A nanobody against the CRISPR-associated protein Csx16

The surface covered by the binder is a compact, strongly charged patch of the target, where helix residues, a short strand and the neighbouring loops meet. Acidic and basic side chains sit close together there, with a few hydrophobic ones between them. The target is Csx16 from Piscirickettsiaceae, and the chain shown may be one domain of it. The binder is a nanobody, numbered sequentially along the chain shown. The structures and the verdicts on binding here are all computed; no laboratory measurement of affinity supports them.

Target sequence: MSTLLVTRHVGTIDWLERQGFRVEKVLQHLDIDSVLTGDKVVGNLPIQLAAEVCEKGGRYFHLEVAVPFEYRGKELSAELLDEFNAQISEFKITRVVDGA

Starting binder sequence: QVQLVETGGGLVQTGGSLRLSCKASGRIGRVVADGWFRQAPGKERDFVAKIFAAGGYTTYADSVKGRFTISRDNASNMVYLLMNNLKPEDTAVYYCAARIVRPVSDDEGTLNDYWGQGTQVTVSS

Folding the sequences together gives this model.
């Protein structure tokens, strides 16, 4: 069982570890086939991919942060993430099957 | 291979100062954080100080706040621990540590912890 972080920013690792997560892998793109039951996936995934994580028995943690325009594309420190009120929440996302 | 080597330990009197240095060498991945830990005789290894590569944020164990300062020189890959107002209870082997993202592919990295061999600090009363 692993904690996978989907991000391009090193500062997100710092911030998450301050929140009590122990990050084991950092990925630019999630390969859904590599997600195992009990894995924690942290990121800002498209809702369809987040639902697939949950379907495989993984846990999805969504990182919310409002990054000001002048900081787009810049390295974000853990302090900046705090300043921007970064939040992490666990979601259980399920596709609703029409006519099921 | 990443190697960490500590220097600057030694014998110092109570109230004295020392500066520890840690040099990282070998193939270096993306550094997340550097830290100092210590182990006194018969004790577990304890956290002392940590500095994050992004933004330079620092944290300290309560027992060293206000006395110790961690800093980093990114150009040289050097990490320092300035220890002021040393006390006999600071006597320990001090270890430098680094948390590094090692690339596995263009799209994946693993986080690993690396440790130095330690340097002895002895504070006489």

On the target, the helices contribute Val10, Gly11, Ile13, Asp14, Glu17, Arg18 and Glu79; the strand contributes Lys25, Val26 and Leu27; the loops contribute Arg22, Val23, Glu24, Gln28 and His29. In the starting model, the binder's CDR1 and CDR2 lie over the helices, with Arg30 on Val10, Val32 on Ile13, and Phe52 and Tyr57 both on Arg18. CDR3 runs along the strand and loops. Its Arg99 pairs with Glu17, Glu108 with Lys25, and Asp113 with Arg22, while several of its backbone groups hydrogen-bond to the target's backbone. This starting design is the first baseline.

Problem: The first candidate carries two changes, Tyr57→His in CDR2 and Leu111→Val in CDR3. What's the verdict on the pair?

Solution: Favourable: predicted binding improves, and both changes enter the baseline. Tyr57 packs on the target's Arg18 and Glu79, whereas His57 makes no steady contact. Val111 still packs on Val23, exchanges Lys25 for Glu24, and keeps the backbone hydrogen bonds with Glu24. The contacts don't explain the gain, and the pair doesn't show which change matters.

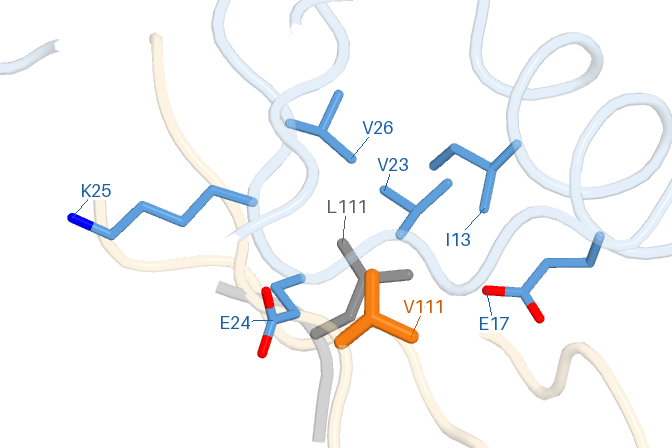
Leu111→Val near the target's Val23, Glu24 and Lys25, with the old side chain gray, the new one orange and the target's residues blue. Dashes in these pictures mark polar contacts in a single prediction; the text goes by what most predictions agree on, which may be fewer bonds.

Problem: The next candidate combines Phe52→Tyr in CDR2 with Arg99→Gly in CDR3. Explain how they change predicted binding to the target.

Solution: They erode it severely, so the baseline stands. In the baseline, Phe52 packs on the target's Glu17 and Arg18, and Arg99 forms a salt bridge with Glu17 and a hydrogen bond to the backbone of Val23. The model can't place the variant reliably, so its new contacts can't be read. Glycine has no charged side chain to replace arginine's, which probably contributes, but the two changes aren't separated.

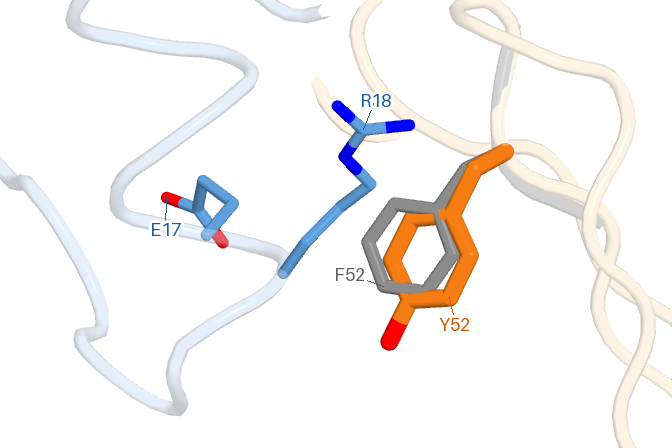
Phe52→Tyr beside the target's Glu17 and Arg18, with the variant laid onto the earlier design's pose.

Problem: A candidate brings Val32→Arg in CDR1 and Thr110→Ile in CDR3. Do these changes improve predicted binding, or are they a liability?

Solution: They're a serious liability by prediction, and neither is kept. Val32 packs on the target's Glu17, while Thr110 only grazes Glu24 and Lys25. No trustworthy placement emerges for the variant. Arginine is much larger than valine, so crowding at position 32 is a possible cause, though the isoleucine could also share the blame.

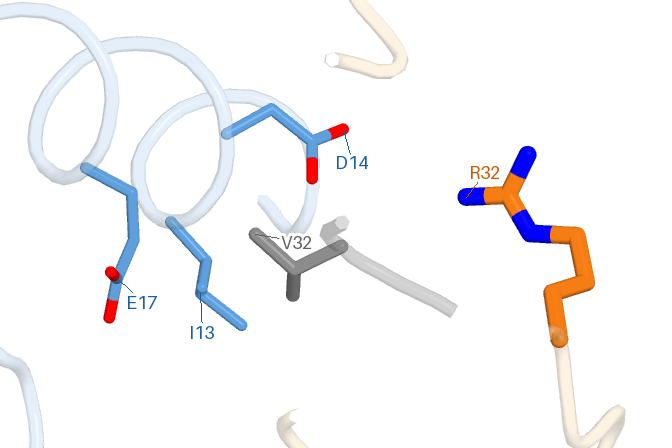
Val32→Arg near the target's Ile13, Asp14 and Glu17, with the variant laid onto the earlier design's pose.

Problem: Ala54→Tyr in CDR2 is tried together with Thr110→Asn in CDR3. What's the verdict on this candidate?

Solution: Neutral. Predicted binding is about unchanged, and the baseline keeps Ala54 and Thr110. Ala54 packs on the target's Asp14; Tyr54 keeps that contact and also reaches Ala78 and Glu79. Asn110, like Thr110, makes only slight contact with Glu24 and Lys25. The larger aromatic surface brings no predicted advantage here, perhaps because much of what it reaches is polar or charged.

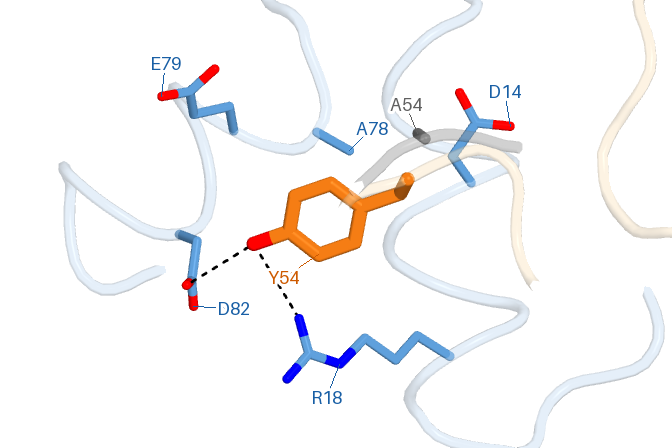
Ala54→Tyr near the target's Asp14, Ala78 and Glu79.

Problem: Two CDR3 neighbours become basic in one candidate, through Thr110→Arg and Val111→Lys. Explain how this changes predicted binding.

Solution: It erodes binding badly in the prediction, and the baseline is unchanged. Thr110 lies lightly against the target's Glu24 and Lys25; Val111 packs on Val23 and Glu24 and shares backbone hydrogen bonds with Glu24. The variant has no dependable modelled position. Two added positive charges near the target's Lys25 may repel it, although Glu24 is also close and the changes can't be judged singly.

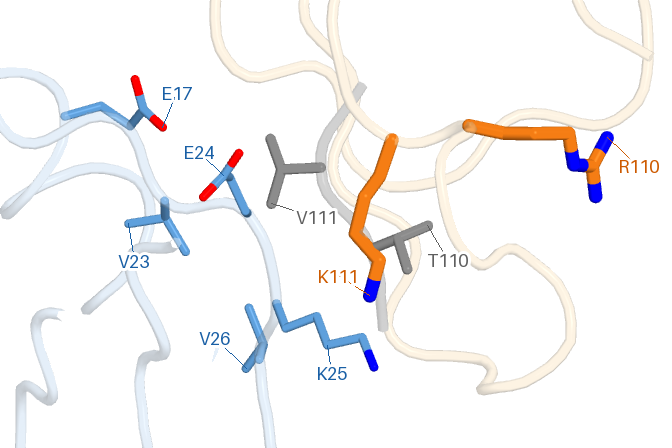
Thr110→Arg and Val111→Lys near the target's Val23, Glu24 and Lys25, with the variant laid onto the earlier design's pose.

Problem: Another candidate replaces two charged CDR3 residues, with Arg99→Val and Asp113→Ser. Do the changes improve predicted binding, or are they a liability?

Solution: They're a liability, and a large one by prediction; both are dropped. In the baseline, Arg99 forms a salt bridge with the target's Glu17, and Asp113 forms one with the target's Arg22. Valine and serine carry no charge, so neither ion pair can survive. That loss is a likely reason, but the model gives no reliable pose for the variant and the pair doesn't divide the blame.

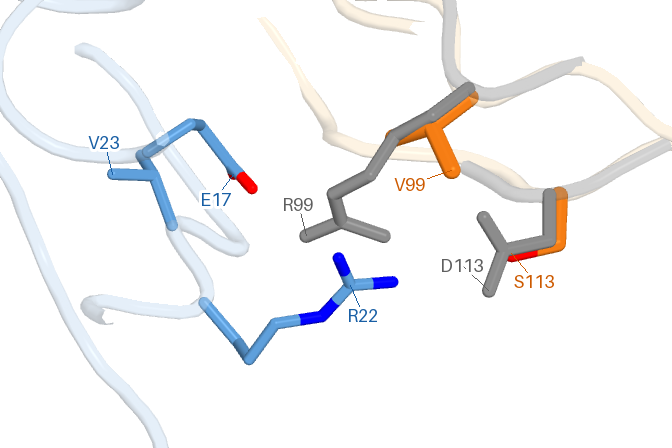
Arg99→Val and Asp113→Ser near the target's Glu17, Arg22 and Val23, with the variant laid onto the earlier design's pose.

Problem: A single change, Gly109→Ala, adds a methyl group in CDR3. What's the verdict?

Solution: Favourable: predicted binding improves, and Ala109 joins the baseline. The backbone hydrogen bonds between position 109 and the target's Val26 are the same before and after. Elsewhere, His57 gains a hydrogen bond to the target's Arg18, while Val111 no longer packs on Glu24. These small shifts don't clearly account for the result.

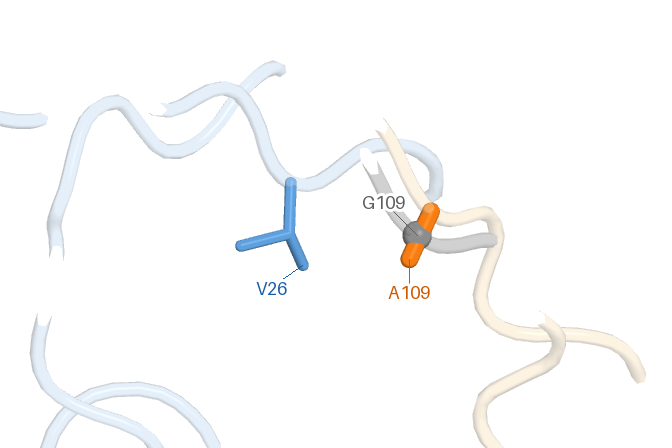
Gly109→Ala beside the target's Val26.

Problem: Val111→Gly removes a CDR3 side chain and changes nothing else. Explain how it affects predicted binding.

Solution: It erodes binding, so the baseline keeps Val111. The valine packs on the target's Val23, and that contact disappears with glycine. The backbone hydrogen bonds with Glu24 remain, and Ala54 gains a backbone hydrogen bond to Arg18. Losing the hydrophobic side chain is the likely cause, and here no second change clouds the reading.

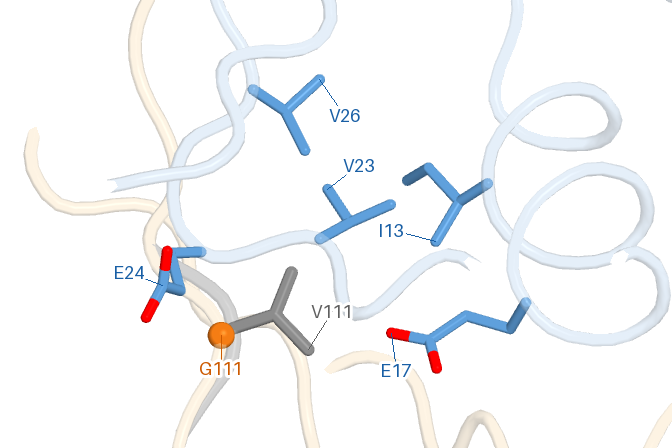
Val111→Gly near the target's Val23 and Glu24.

Problem: Val101→Tyr puts an aromatic ring in CDR3. Does this change improve predicted binding, or is it a liability?

Solution: Neither; it's about neutral in the prediction, and Val101 stays in the baseline. Val101 packs on the target's Ile13. Tyr101 keeps that contact and adds Val10 and Val26. Tyrosine's larger surface suits a hydrophobic cluster, yet in this background the extra contact brings no predicted gain, and the contacts don't say why.

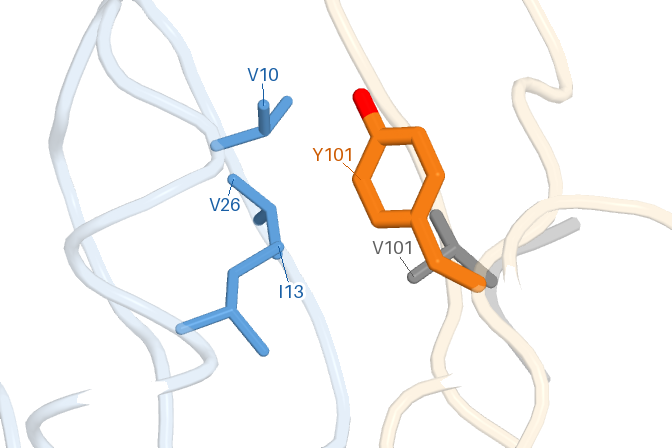
Val101→Tyr near the target's Val10, Ile13 and Val26.

Problem: One candidate joins Arg99→Lys, which keeps the positive charge, to Asp107→Gly, also in CDR3. What's the verdict on the pair?

Solution: Unfavourable, with weaker predicted binding, and the baseline holds. Arg99 has a salt bridge with the target's Glu17, packing on Arg22 and a hydrogen bond to the backbone of Val23. Lys99 keeps only packing on Glu17 and its closeness to the like-charged Arg22. Gly107 retains the backbone hydrogen bonds with Gln28, but Asp106 loses its own to Gln28. Lysine's side chain is less able to make several polar contacts at once, a plausible reason, though not an isolated one.

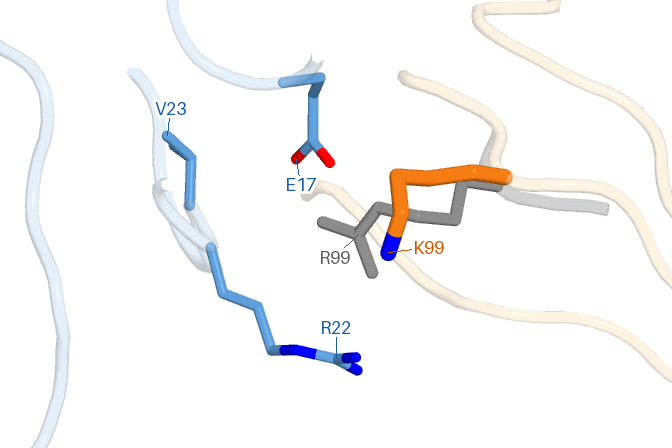
Arg99→Lys near the target's Glu17, Arg22 and Val23.

Problem: Glu108→Asp and Val111→Asn arrive together in CDR3. Explain how they change predicted binding to the target.

Solution: They erode it heavily, and the baseline keeps Glu108 and Val111. Glu108 forms a salt bridge with the target's Lys25 and packs on Leu27; Val111 packs on Val23. The variant can't be placed with confidence. Asparagine is polar where valine meets a hydrophobic residue, which may hurt, but the shorter acid at position 108 remains a second suspect.

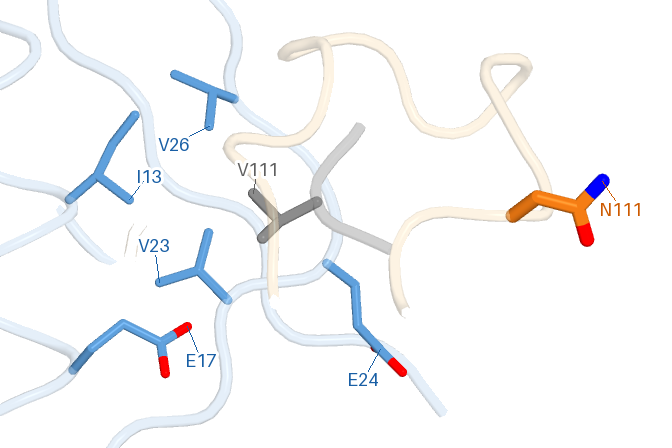
Val111→Asn near the target's Val23 and Glu24, with the variant laid onto the earlier design's pose.

Problem: Glu108→Asp returns, now beside Asp113→Gly. Do these changes improve predicted binding, or are they a liability?

Solution: Neither; predicted binding is about the same, and the baseline is kept. Asp108 still packs on the target's Leu27 and gains a hydrogen bond to the backbone of Gln28, but loses the salt bridge with Lys25. Gly113 loses the one with Arg22, and Asp106 and Asp107 lose their backbone hydrogen bonds with Gln28. So many losses would suggest weaker binding, and the contacts don't explain why the prediction holds level.

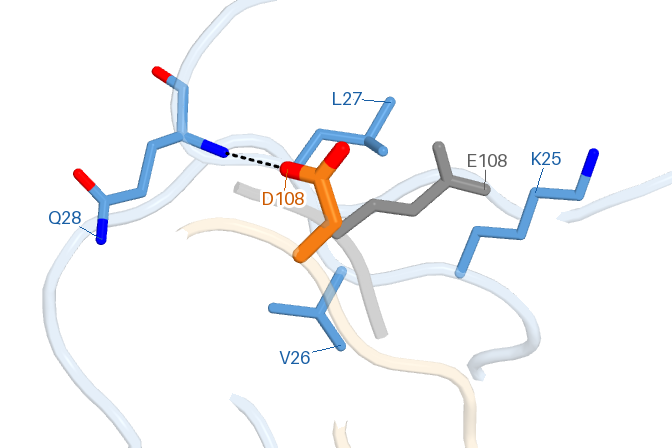
Glu108→Asp near the target's Lys25, Leu27 and Gln28.

Problem: His57→Tyr restores the original CDR2 residue in the current baseline. What's the verdict?

Solution: Neutral. Predicted binding is about unchanged, and His57 remains. The histidine packs on the target's Arg18 and hydrogen-bonds to it; the tyrosine keeps the packing without the hydrogen bond. Both rings can lie against arginine, which may be why the exchange costs little.

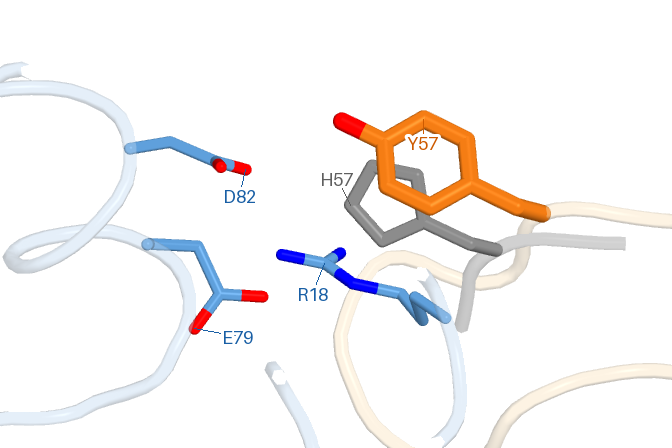
His57→Tyr near the target's Arg18 and Glu79.

Problem: A candidate changes Arg30→Ile in CDR1 and returns position 109 to glycine with Ala109→Gly. Explain how this changes predicted binding.

Solution: It erodes binding greatly in the prediction, and the baseline retains Arg30 and Ala109. Arg30 packs on the target's Val10 and forms a salt bridge with Asp14; Ile30 hardly meets Val10. Gly109 keeps the backbone hydrogen bonds with Val26. The whole pose moves: the binder's Lys50 now pairs with Asp14, while Val32 and Phe52 leave Glu17. Loss of arginine's charge is the likelier reason, though the pair leaves this unproven.

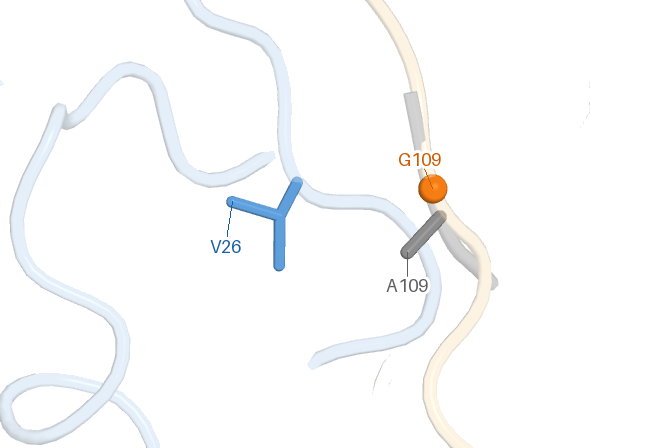
Ala109→Gly beside the target's Val26.

Problem: Ala109→Gly is tried again, this time with Val101→Tyr. Do the two changes improve predicted binding, or are they a liability?

Solution: They improve it, and both enter the baseline, which now has Tyr101 and Gly109. Tyr101 packs on the target's Val10, Ile13 and Val26, where Val101 meets only Ile13. Gly109 keeps its backbone hydrogen bonds with Val26, and Arg30 gains a hydrogen bond to the backbone of Val10. Since Tyr101 beside Ala109 is neutral, the smaller glycine may give the large ring a better setting.

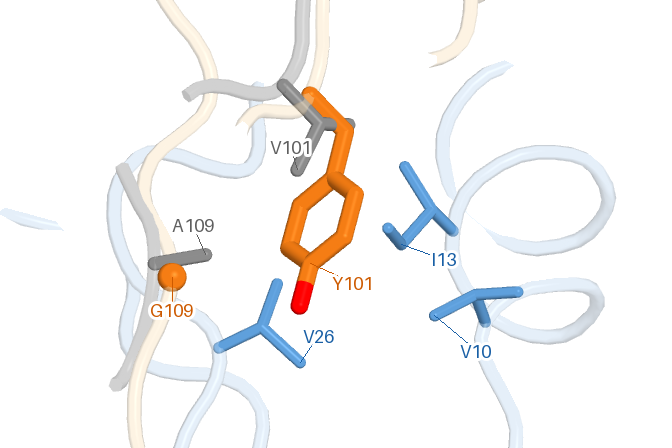
Val101→Tyr and Ala109→Gly near the target's Val10, Ile13 and Val26.

Problem: Gly55→Arg extends a long basic side chain from CDR2. What's the verdict on this single change?

Solution: Unfavourable, with weaker predicted binding, so Gly55 stays. The glycine only skims the target's Glu79. Arg55 packs on Glu79 and forms salt bridges with Glu79 and Asp82, but it also comes near the like-charged Arg18, and His57 loses its hydrogen bond to Arg18. Repulsion from Arg18 may offset the new attractions.

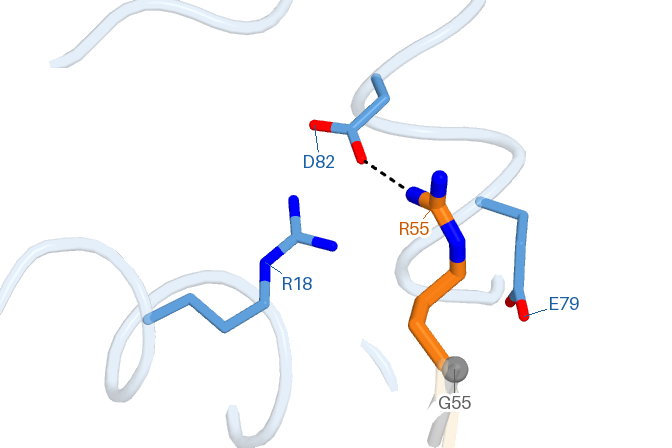
Gly55→Arg near the target's Arg18, Glu79 and Asp82.

Problem: His57→Tyr appears once more, paired with Asp107→Thr in CDR3. Explain how they change predicted binding.

Solution: They leave it about as it is, and the baseline doesn't change. Tyr57 again packs on the target's Arg18 without the histidine's hydrogen bond, although Ala54 gains a backbone hydrogen bond to Arg18. Thr107 keeps the backbone hydrogen bonds with Gln28 and adds packing on it. Because the backbone does the main work at position 107, the side chain may be fairly free to vary.

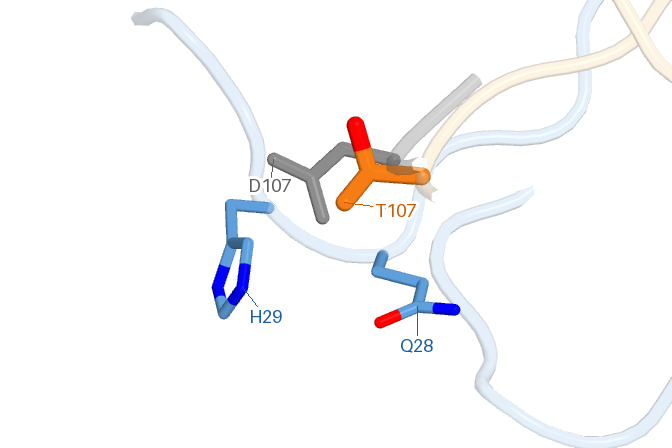
Asp107→Thr near the target's Gln28 and His29.

Problem: Val111→Leu and Asp113→Val make both CDR3 positions hydrophobic. Do they improve predicted binding, or are they a liability?

Solution: They're a major liability by prediction, and neither is adopted. Leu111 matches Val111, packing on the target's Ile13 and Val23 and keeping the backbone hydrogen bonds with Glu24. Asp113 has a salt bridge with Arg22, but Val113 scarcely touches it. An uncharged side chain facing arginine is a plausible weakness, yet Gly113 is tolerated in an earlier pair, so the size of this drop isn't explained.

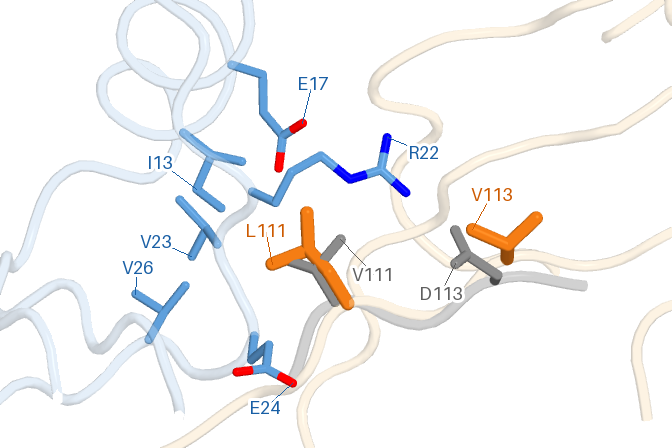
Val111→Leu and Asp113→Val near the target's Ile13, Arg22, Val23 and Glu24.

Problem: The last candidate pairs Ala54→Gly in CDR2 with Asp113→Asn in CDR3. What's the verdict?

Solution: Unfavourable, with weaker predicted binding, and the baseline stands. Ala54 packs on the target's Asp14, while Gly54 only brushes Arg18 and Glu79. Asn113 loses the salt bridge with Arg22 and keeps slight contact. Asparagine lacks aspartate's charge, a likely part of the loss, but the glycine may contribute too.

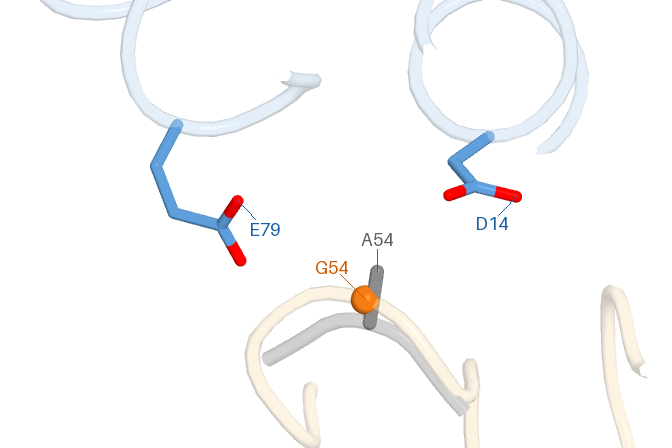
Ala54→Gly near the target's Asp14 and Glu79.

The overall best is therefore the design with Tyr101 and Gly109. It differs from the start by Tyr57→His, Val101→Tyr and Leu111→Val, and its predicted binding is far better.

Final binder sequence: QVQLVETGGGLVQTGGSLRLSCKASGRIGRVVADGWFRQAPGKERDFVAKIFAAGGHTTYADSVKGRFTISRDNASNMVYLLMNNLKPEDTAVYYCAARIYRPVSDDEGTVNDYWGQGTQVTVSS

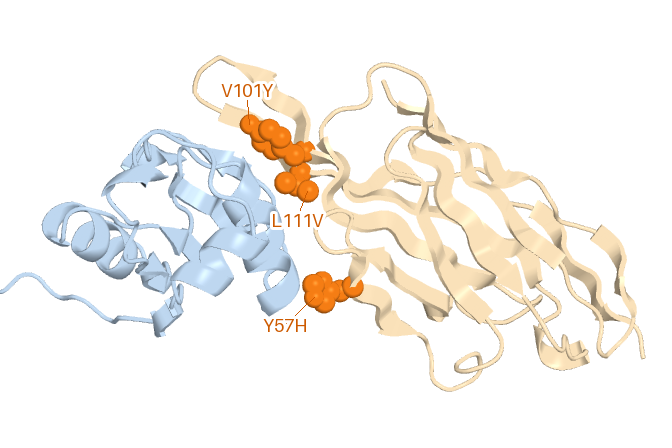
The whole final complex, with the target pale blue, the binder pale orange and the side chains that differ from the start shown as orange spheres.

What does this target want from a binder? The predictions favor a charge-matched rim around a small hydrophobic centre. Arg99 looks central, since it meets the target's Glu17 and the backbone of Val23; glycine, valine and lysine all appear there in losing pairs. Arg30 suits Asp14 and Val10, though its replacement is tested only alongside another change.

At position 111, a modest hydrophobic side chain is favored against Val23. Glycine alone weakens predicted binding, and lysine and asparagine occur in far worse pairs. Leucine is less clear, because its losing pair also removes Asp113. At position 101, tyrosine covers Val10, Ile13 and Val26, but its benefit appears only together with Gly109. Position 109 should stay small, with glycine or alanine judged alongside residue 101.

An acid at position 113 faces Arg22 well and is the safer choice, yet glycine is tolerated in one pair. Glutamate at 108 suits Lys25, while aspartate gives mixed results that depend on its partner. Position 107 works mainly through its backbone, and threonine is tolerated there. At position 57, histidine and tyrosine are nearly interchangeable in the later background.

The predictions advise against adding a basic side chain at position 55, close to Arg18, even when acids are within reach. They also give reason for caution with arginine at 32 or 110 and lysine at 111, though those changes are never tested alone. More contact isn't enough by itself: a new side chain has to fit its neighbours and leave the existing charge pairs in place.